Engineer: The target is Cmr5 from Euryarchaeota, a protein associated with the type III-B CRISPR module. Its site is mostly helical, and the binder is a 70-residue minibinder.

Target sequence: MRTLEQIRAEFAYKKINEVKGKPFESEYARYVKNASAMILINGLGNTLAFYLSKSKKKDDESEEENAYSTLYKHINEWLNERCFCSGDAIEWIIETDSTKVFQVTQDVLALLNWMKKFAKATLKEDEDGR

Starting binder: SSEKLKEAVKKIYDAFIEGGGNNVPEIMKALREFAKDFDMPVDEERLKQYNTKKSVETLLSRLYFAVVLN

Analyst: The site combines the target's nonpolar Ala37, Met38, Leu40, Ile41 and Phe50 with polar residues such as Asn34, Asn42, Asn46 and Asn113. All structures and binding effects here are computed, not measured.

Engineer: The starting binder is our working design. What does F38V/P41K/R46I/L63Y do to it?

Analyst: The predicted effect is strongly negative, with no reliable pose. Originally, loop residue Pro41 rests on target Met38 and Phe50, Arg46 in helix 3 hydrogen-bonds to target Ile41's backbone, and Leu63 in helix 4 covers target Ala37, Leu40 and Ile41. Disturbing any of these could matter.

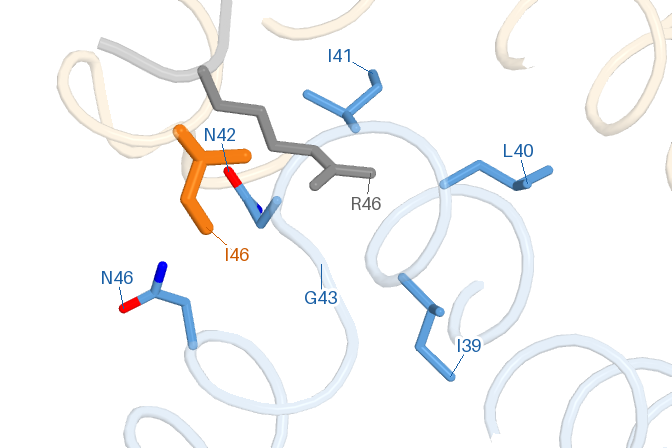
R46I near target Ile41 and Asn42, with the old side chain gray, the new one orange and target residues blue. Dashes in these pictures mark polar contacts in a single prediction; the text goes by what most predictions agree on, which may be fewer bonds.

Engineer: And S2D/D39E/R46N/L59D?

Analyst: That is computed to be highly unfavorable, and its placement is uncertain. Asparagine lacks binder Arg46's reach, while Asp59 puts a charge in helix 4 near target Leu40. Both are plausible costs.

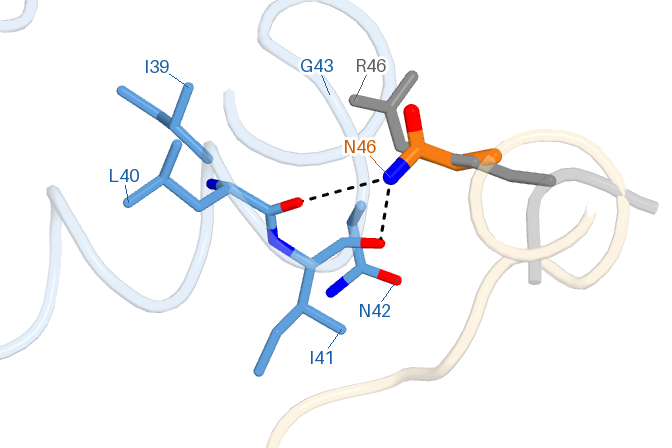
R46N beside target Ile41 and Asn42.

Engineer: What about L5T/D39M/R62H/L63M?

Analyst: It has a large negative predicted effect. In the working design, Leu5 in helix 1 meets target Asn34, and Arg62 in helix 4 lies against target Leu40 and hydrogen-bonds to target Gln106. Shorter replacements may lose those contacts, but there is no dependable pose to check.

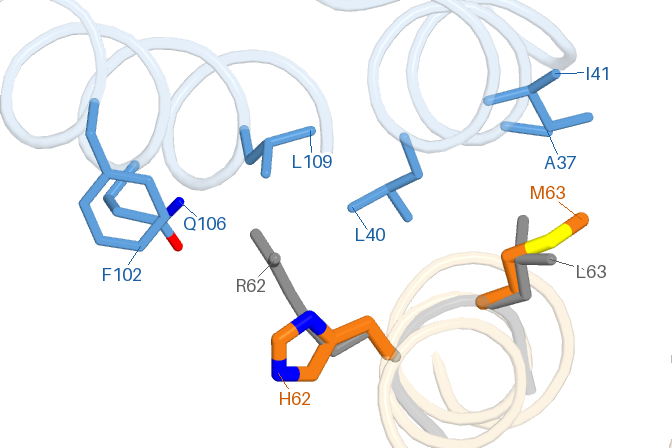
L63M and R62H with target Ala37, Leu40, Ile41 and Gln106.

Engineer: How does D37E/D39S/L47N/R62E fare?

Analyst: It is computed to be very unfavorable. Binder Glu62 still touches target Leu40 but loses the bond to target Gln106, while binder Glu37 gains a backbone hydrogen bond with target Arg130. Asn47 also makes a nonpolar position in helix 3 polar, so the lost bond need not be the cause.

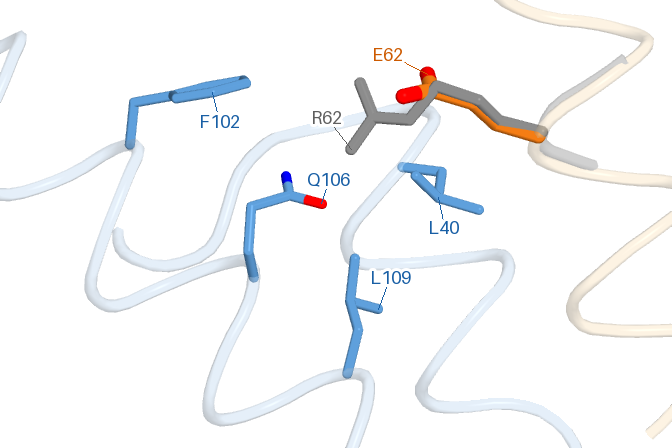
R62E near target Leu40 and Gln106.

Engineer: What happens with S1N/R46I/R62I?

Analyst: The predicted effect is sharply negative, leaving no trustworthy pose. Binder Ser1 normally contacts target Asp128, and both arginines donate hydrogen bonds to the target. Isoleucine side chains cannot do that, which may contribute.

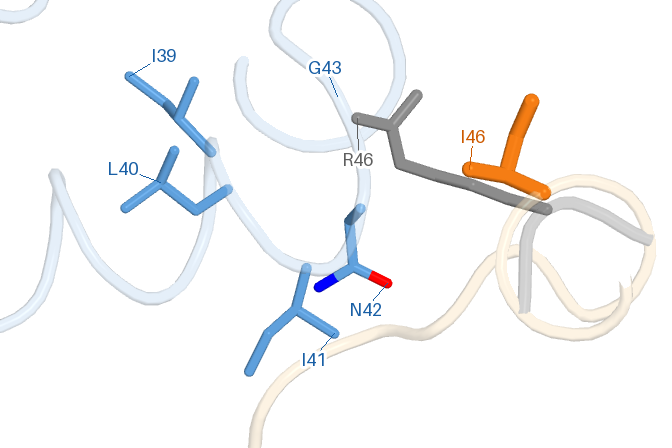
R46I near target Ile41 and Asn42, with the variant overlaid on the earlier design's pose.

Engineer: And L5P/F34H/P41D/R46Y?

Analyst: This variant is computed to be strongly unfavorable. Binder Tyr46 lies along target Ile41, Asn42 and Gly43 without arginine's hydrogen bond. Binder Asp41 keeps the backbone bond to target Asn42 but loses proline's packing. Binder Pro5 and His34 lose hold of target Asn34 and Ile41, respectively, and proline may distort helix 1. New packing elsewhere apparently cannot compensate.

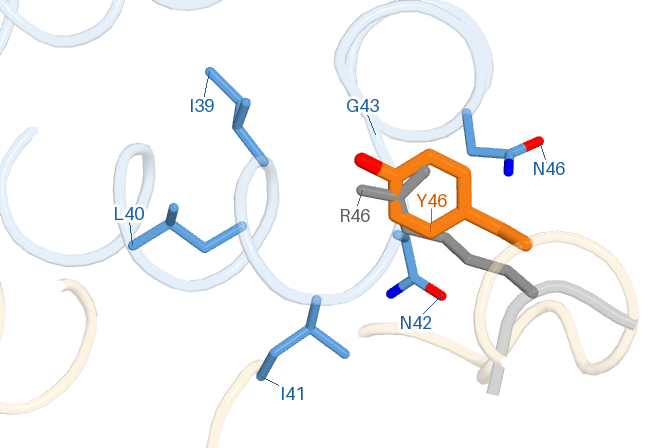
R46Y alongside target Ile41, Asn42 and Gly43.

Engineer: What comes of K4W/D37K/M40V/P41L?

Analyst: A strongly negative effect is predicted, with the pose unresolved. The binder's Met40 and Pro41 normally cover target Ala37, Met38 and Phe50. Their replacements are also nonpolar, so this loop may need a particular reach and shape, though the other swaps could contribute.

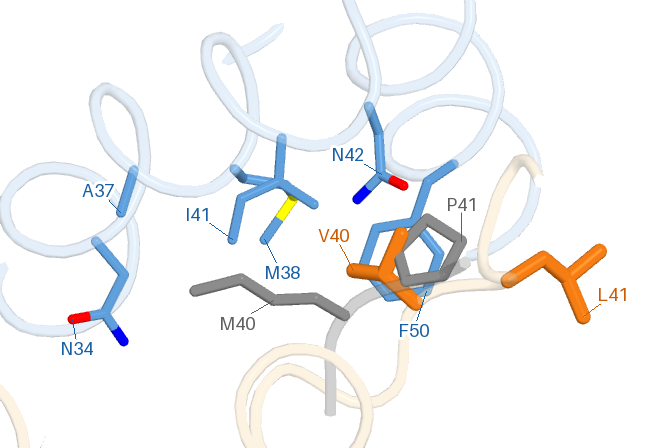
M40V and P41L by target Ala37, Met38 and Phe50.

Engineer: How about S1H/R46S/L63M?

Analyst: It is computed to be unfavorable. Binder Ser46 trades the bond to target Ile41 for bonds to target Asn46 and the Asn42 backbone, and binder Tyr50 gains one to target Leu40's backbone. Binder His1 meets target Arg30 instead of Asp128, while binder Met63 loses target Ala37. New hydrogen bonds do not guarantee improvement.

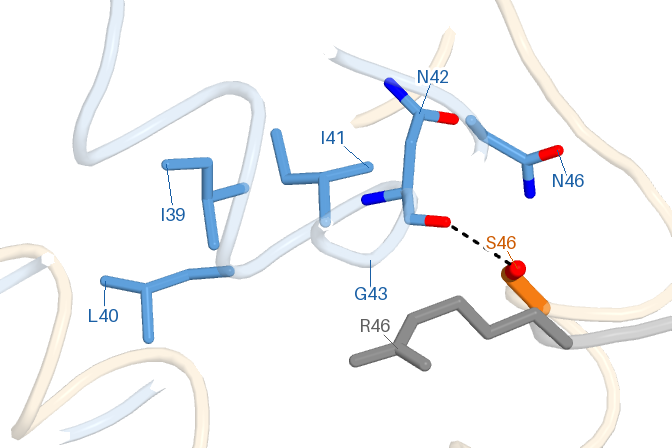
R46S with target Ile41, Asn42 and Asn46.

Engineer: And K36L/F38M/L59K?

Analyst: The predicted effect is very negative, and no pose is convincing. These binder positions have little or no target contact, so the contacts do not explain it. Lysine near nonpolar target Leu40, or disturbed packing within the binder, might.

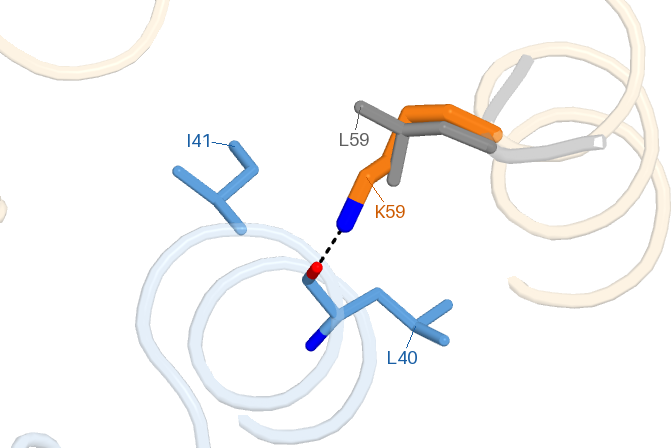
L59K near target Leu40 and Ile41.

Engineer: What does L5I/A35V/R62N/N70Q do?

Analyst: Its predicted effect is positive, and it becomes the working design. Val35 in helix 2 reaches target Ile41, where alanine had no steady contact. The longer Gln70 at the binder's end touches and hydrogen-bonds to target Asn113. Binder Ile5 keeps target Asn34, and binder Asn62 keeps target Leu40 without the Gln106 bond, suggesting that bond is dispensable.

Elsewhere, binder Arg46 and Tyr50 gain hydrogen bonds to the target backbone across Leu40 to Asn42, while binder Asp43 loses its backbone bond to target Asn42. No single swap can take the credit.

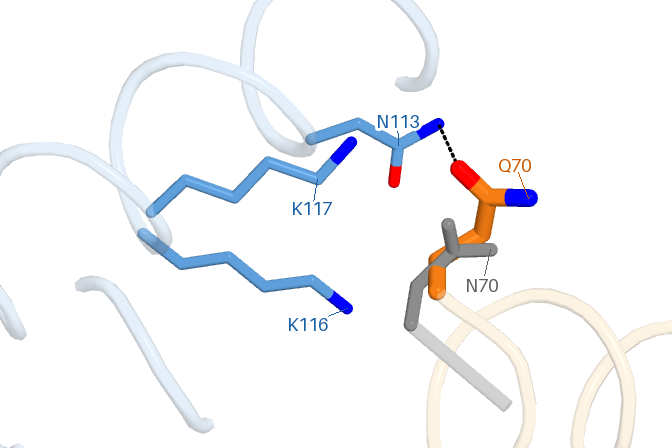
N70Q beside target Asn113, Lys116 and Lys117.

Engineer: With those swaps kept, what about F34N/R46A/V67M/Q70W?

Analyst: That is computed to be highly unfavorable, without a reliable pose. It removes the binder ring resting on target Ile41 and the arginine bonding to the target backbone. The larger Met67 and Trp70 might also crowd target Ala37 and Asn113.

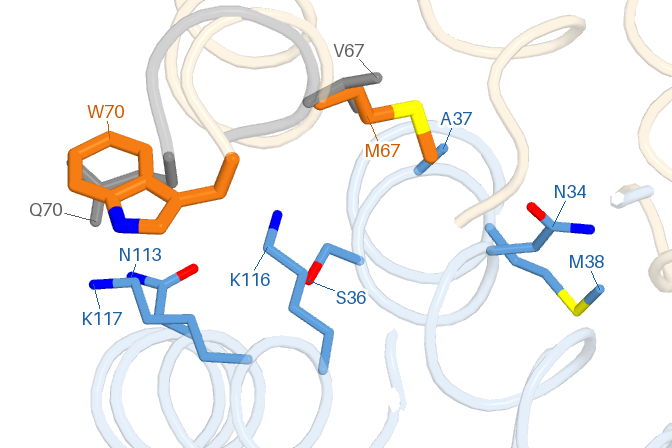
Q70W and V67M near target Ala37 and Asn113, with the variant placed on the earlier design's pose.

Engineer: And S1Y/I5T/D39W/L63D?

Analyst: A large negative effect is predicted, and the binder's position is unclear. Asp63 would bring a charge to the nonpolar patch of target Ala37, Leu40 and Ile41, a likely penalty. Binder Thr5 may also pack less well on target Asn34.

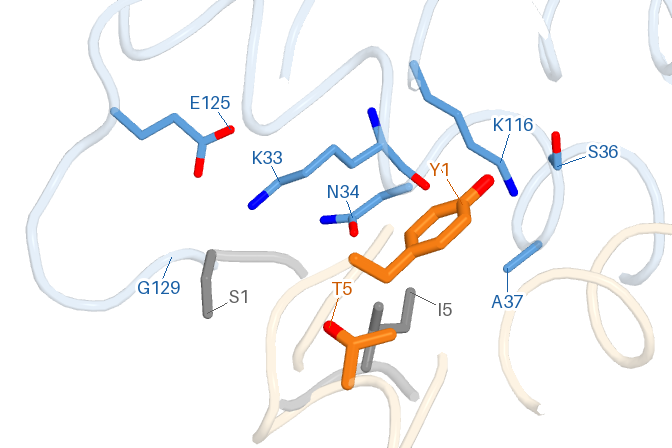
S1Y and I5T near target Asn34, Glu125 and Gly129, with the variant superimposed on the earlier design's pose.

Engineer: How does I12L/A30G/M40F compare?

Analyst: It is computed to be favorable, so all three swaps join the working design. In the binder loop, Phe40 keeps methionine's contacts with target Ala37 and Met38 and adds target Asn34 and Ile41. The broad ring plausibly covers this patch better. Binder positions 12 and 30 have no steady target contact before or after, but could act through the fold.

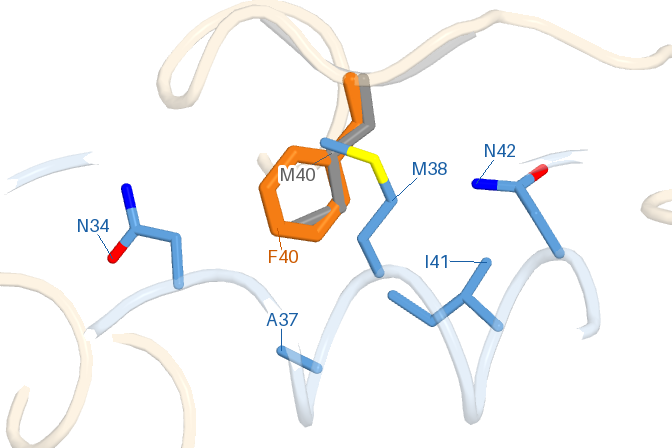
M40F with target Asn34, Ala37, Met38 and Ile41.

Engineer: From there, what does F34Y/F40H/Y50R give?

Analyst: The predicted effect is strongly negative, with no dependable pose. Both binder phenylalanines contact target Ile41, which may suit more polar rings poorly. Replacing loop residue Tyr50 also risks its hydrogen bond to that residue's backbone.

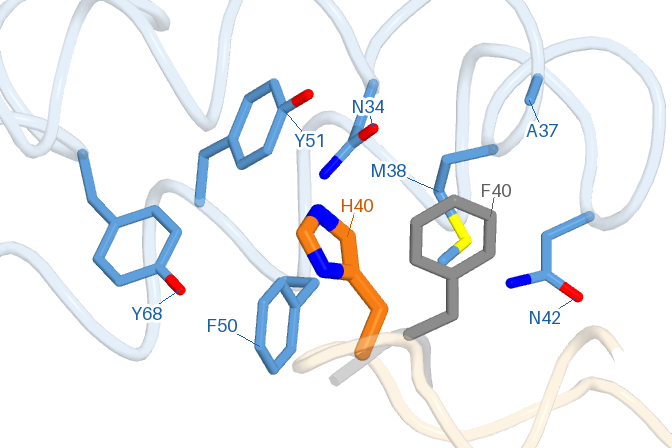
F40H near target Asn34, Ala37 and Met38.

Engineer: And L31R/D43E/Y50F/L59R?

Analyst: This is computed to be very unfavorable, and its pose is uncertain. Binder Leu31 and Leu59 now both lean on target Ile41, where arginines would probably bury charge. Phe50 lacks tyrosine's bonding hydroxyl, and lengthening binder Asp43 may upset its hydrogen bond to target Asn46.

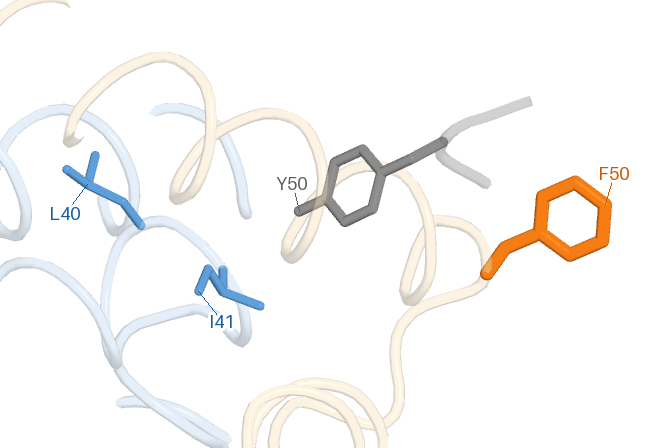
Y50F by target Leu40 and Ile41, with the variant overlaid on the earlier design's pose.

Engineer: What about N22E/S55T/S61E?

Analyst: The predicted effect is roughly neutral, and the working design stays. These binder positions, in a loop and helix 4, make no lasting target contact in either form. Binder Arg46 loses its bond to target Asn42's backbone, with little apparent net cost.

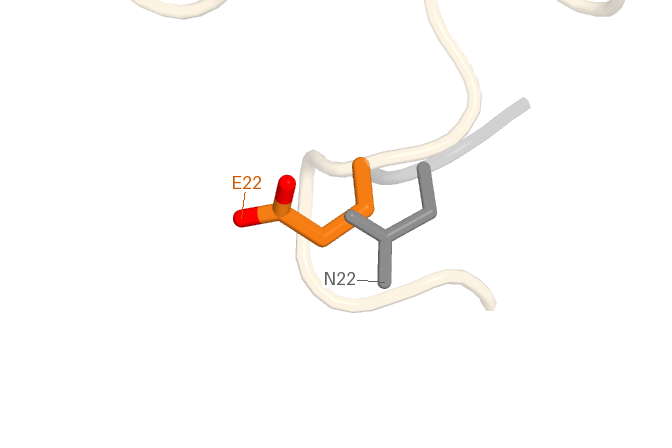
N22E, with no target residue close enough to draw.

Engineer: Which design is best overall?

Analyst: The one carrying L5I/A35V/R62N/N70Q and I12L/A30G/M40F, computed to be far more favorable than the start, with a confidently predicted interface.

Final binder: SSEKIKEAVKKLYDAFIEGGGNNVPEIMKGLREFVKDFDFPVDEERLKQYNTKKSVETLLSNLYFAVVLQ

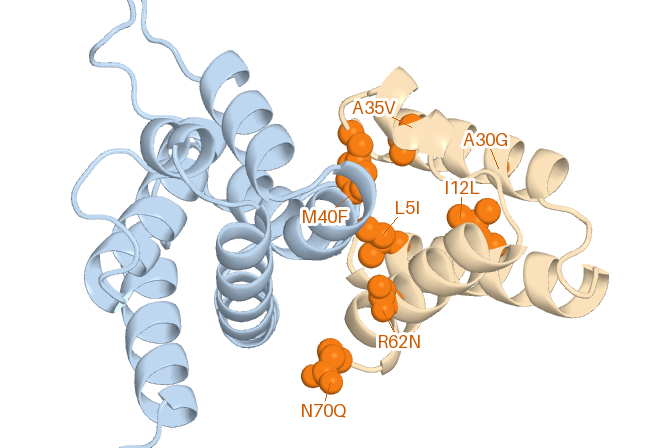
The final complex, with the target pale blue, the binder pale orange and side chains that differ from the start as orange spheres.

Engineer: What does this target want from a binder?

Analyst: The predictions favor nonpolar coverage of target Ile41, supplied by binder Leu31, Phe34, Val35, Phe40, Leu59 and Leu63. Binder Phe40, Pro41 and Val67 extend that cover over target Ala37, Met38 and Phe50.

Beside this patch, they favor hydrogen-bond donors at binder positions 46 and 50, here arginine and tyrosine, facing the target backbone around Ile41 and Asn42. Binder Asp43 bonds to target Asn46, and binder Ala66 makes a backbone bond with target Lys116. At the edges, binder Ile5, Asn62 and Gln70 rest on target Asn34, Leu40 and Asn113, respectively. Binder Lys6 remains near target Lys120, a possible repulsion that no variant tests.

They argue against charged or more polar side chains in the nonpolar cluster, and against replacing binder Pro41, Arg46 or Tyr50. Since every variant combines swaps, these preferences for individual positions remain inferences.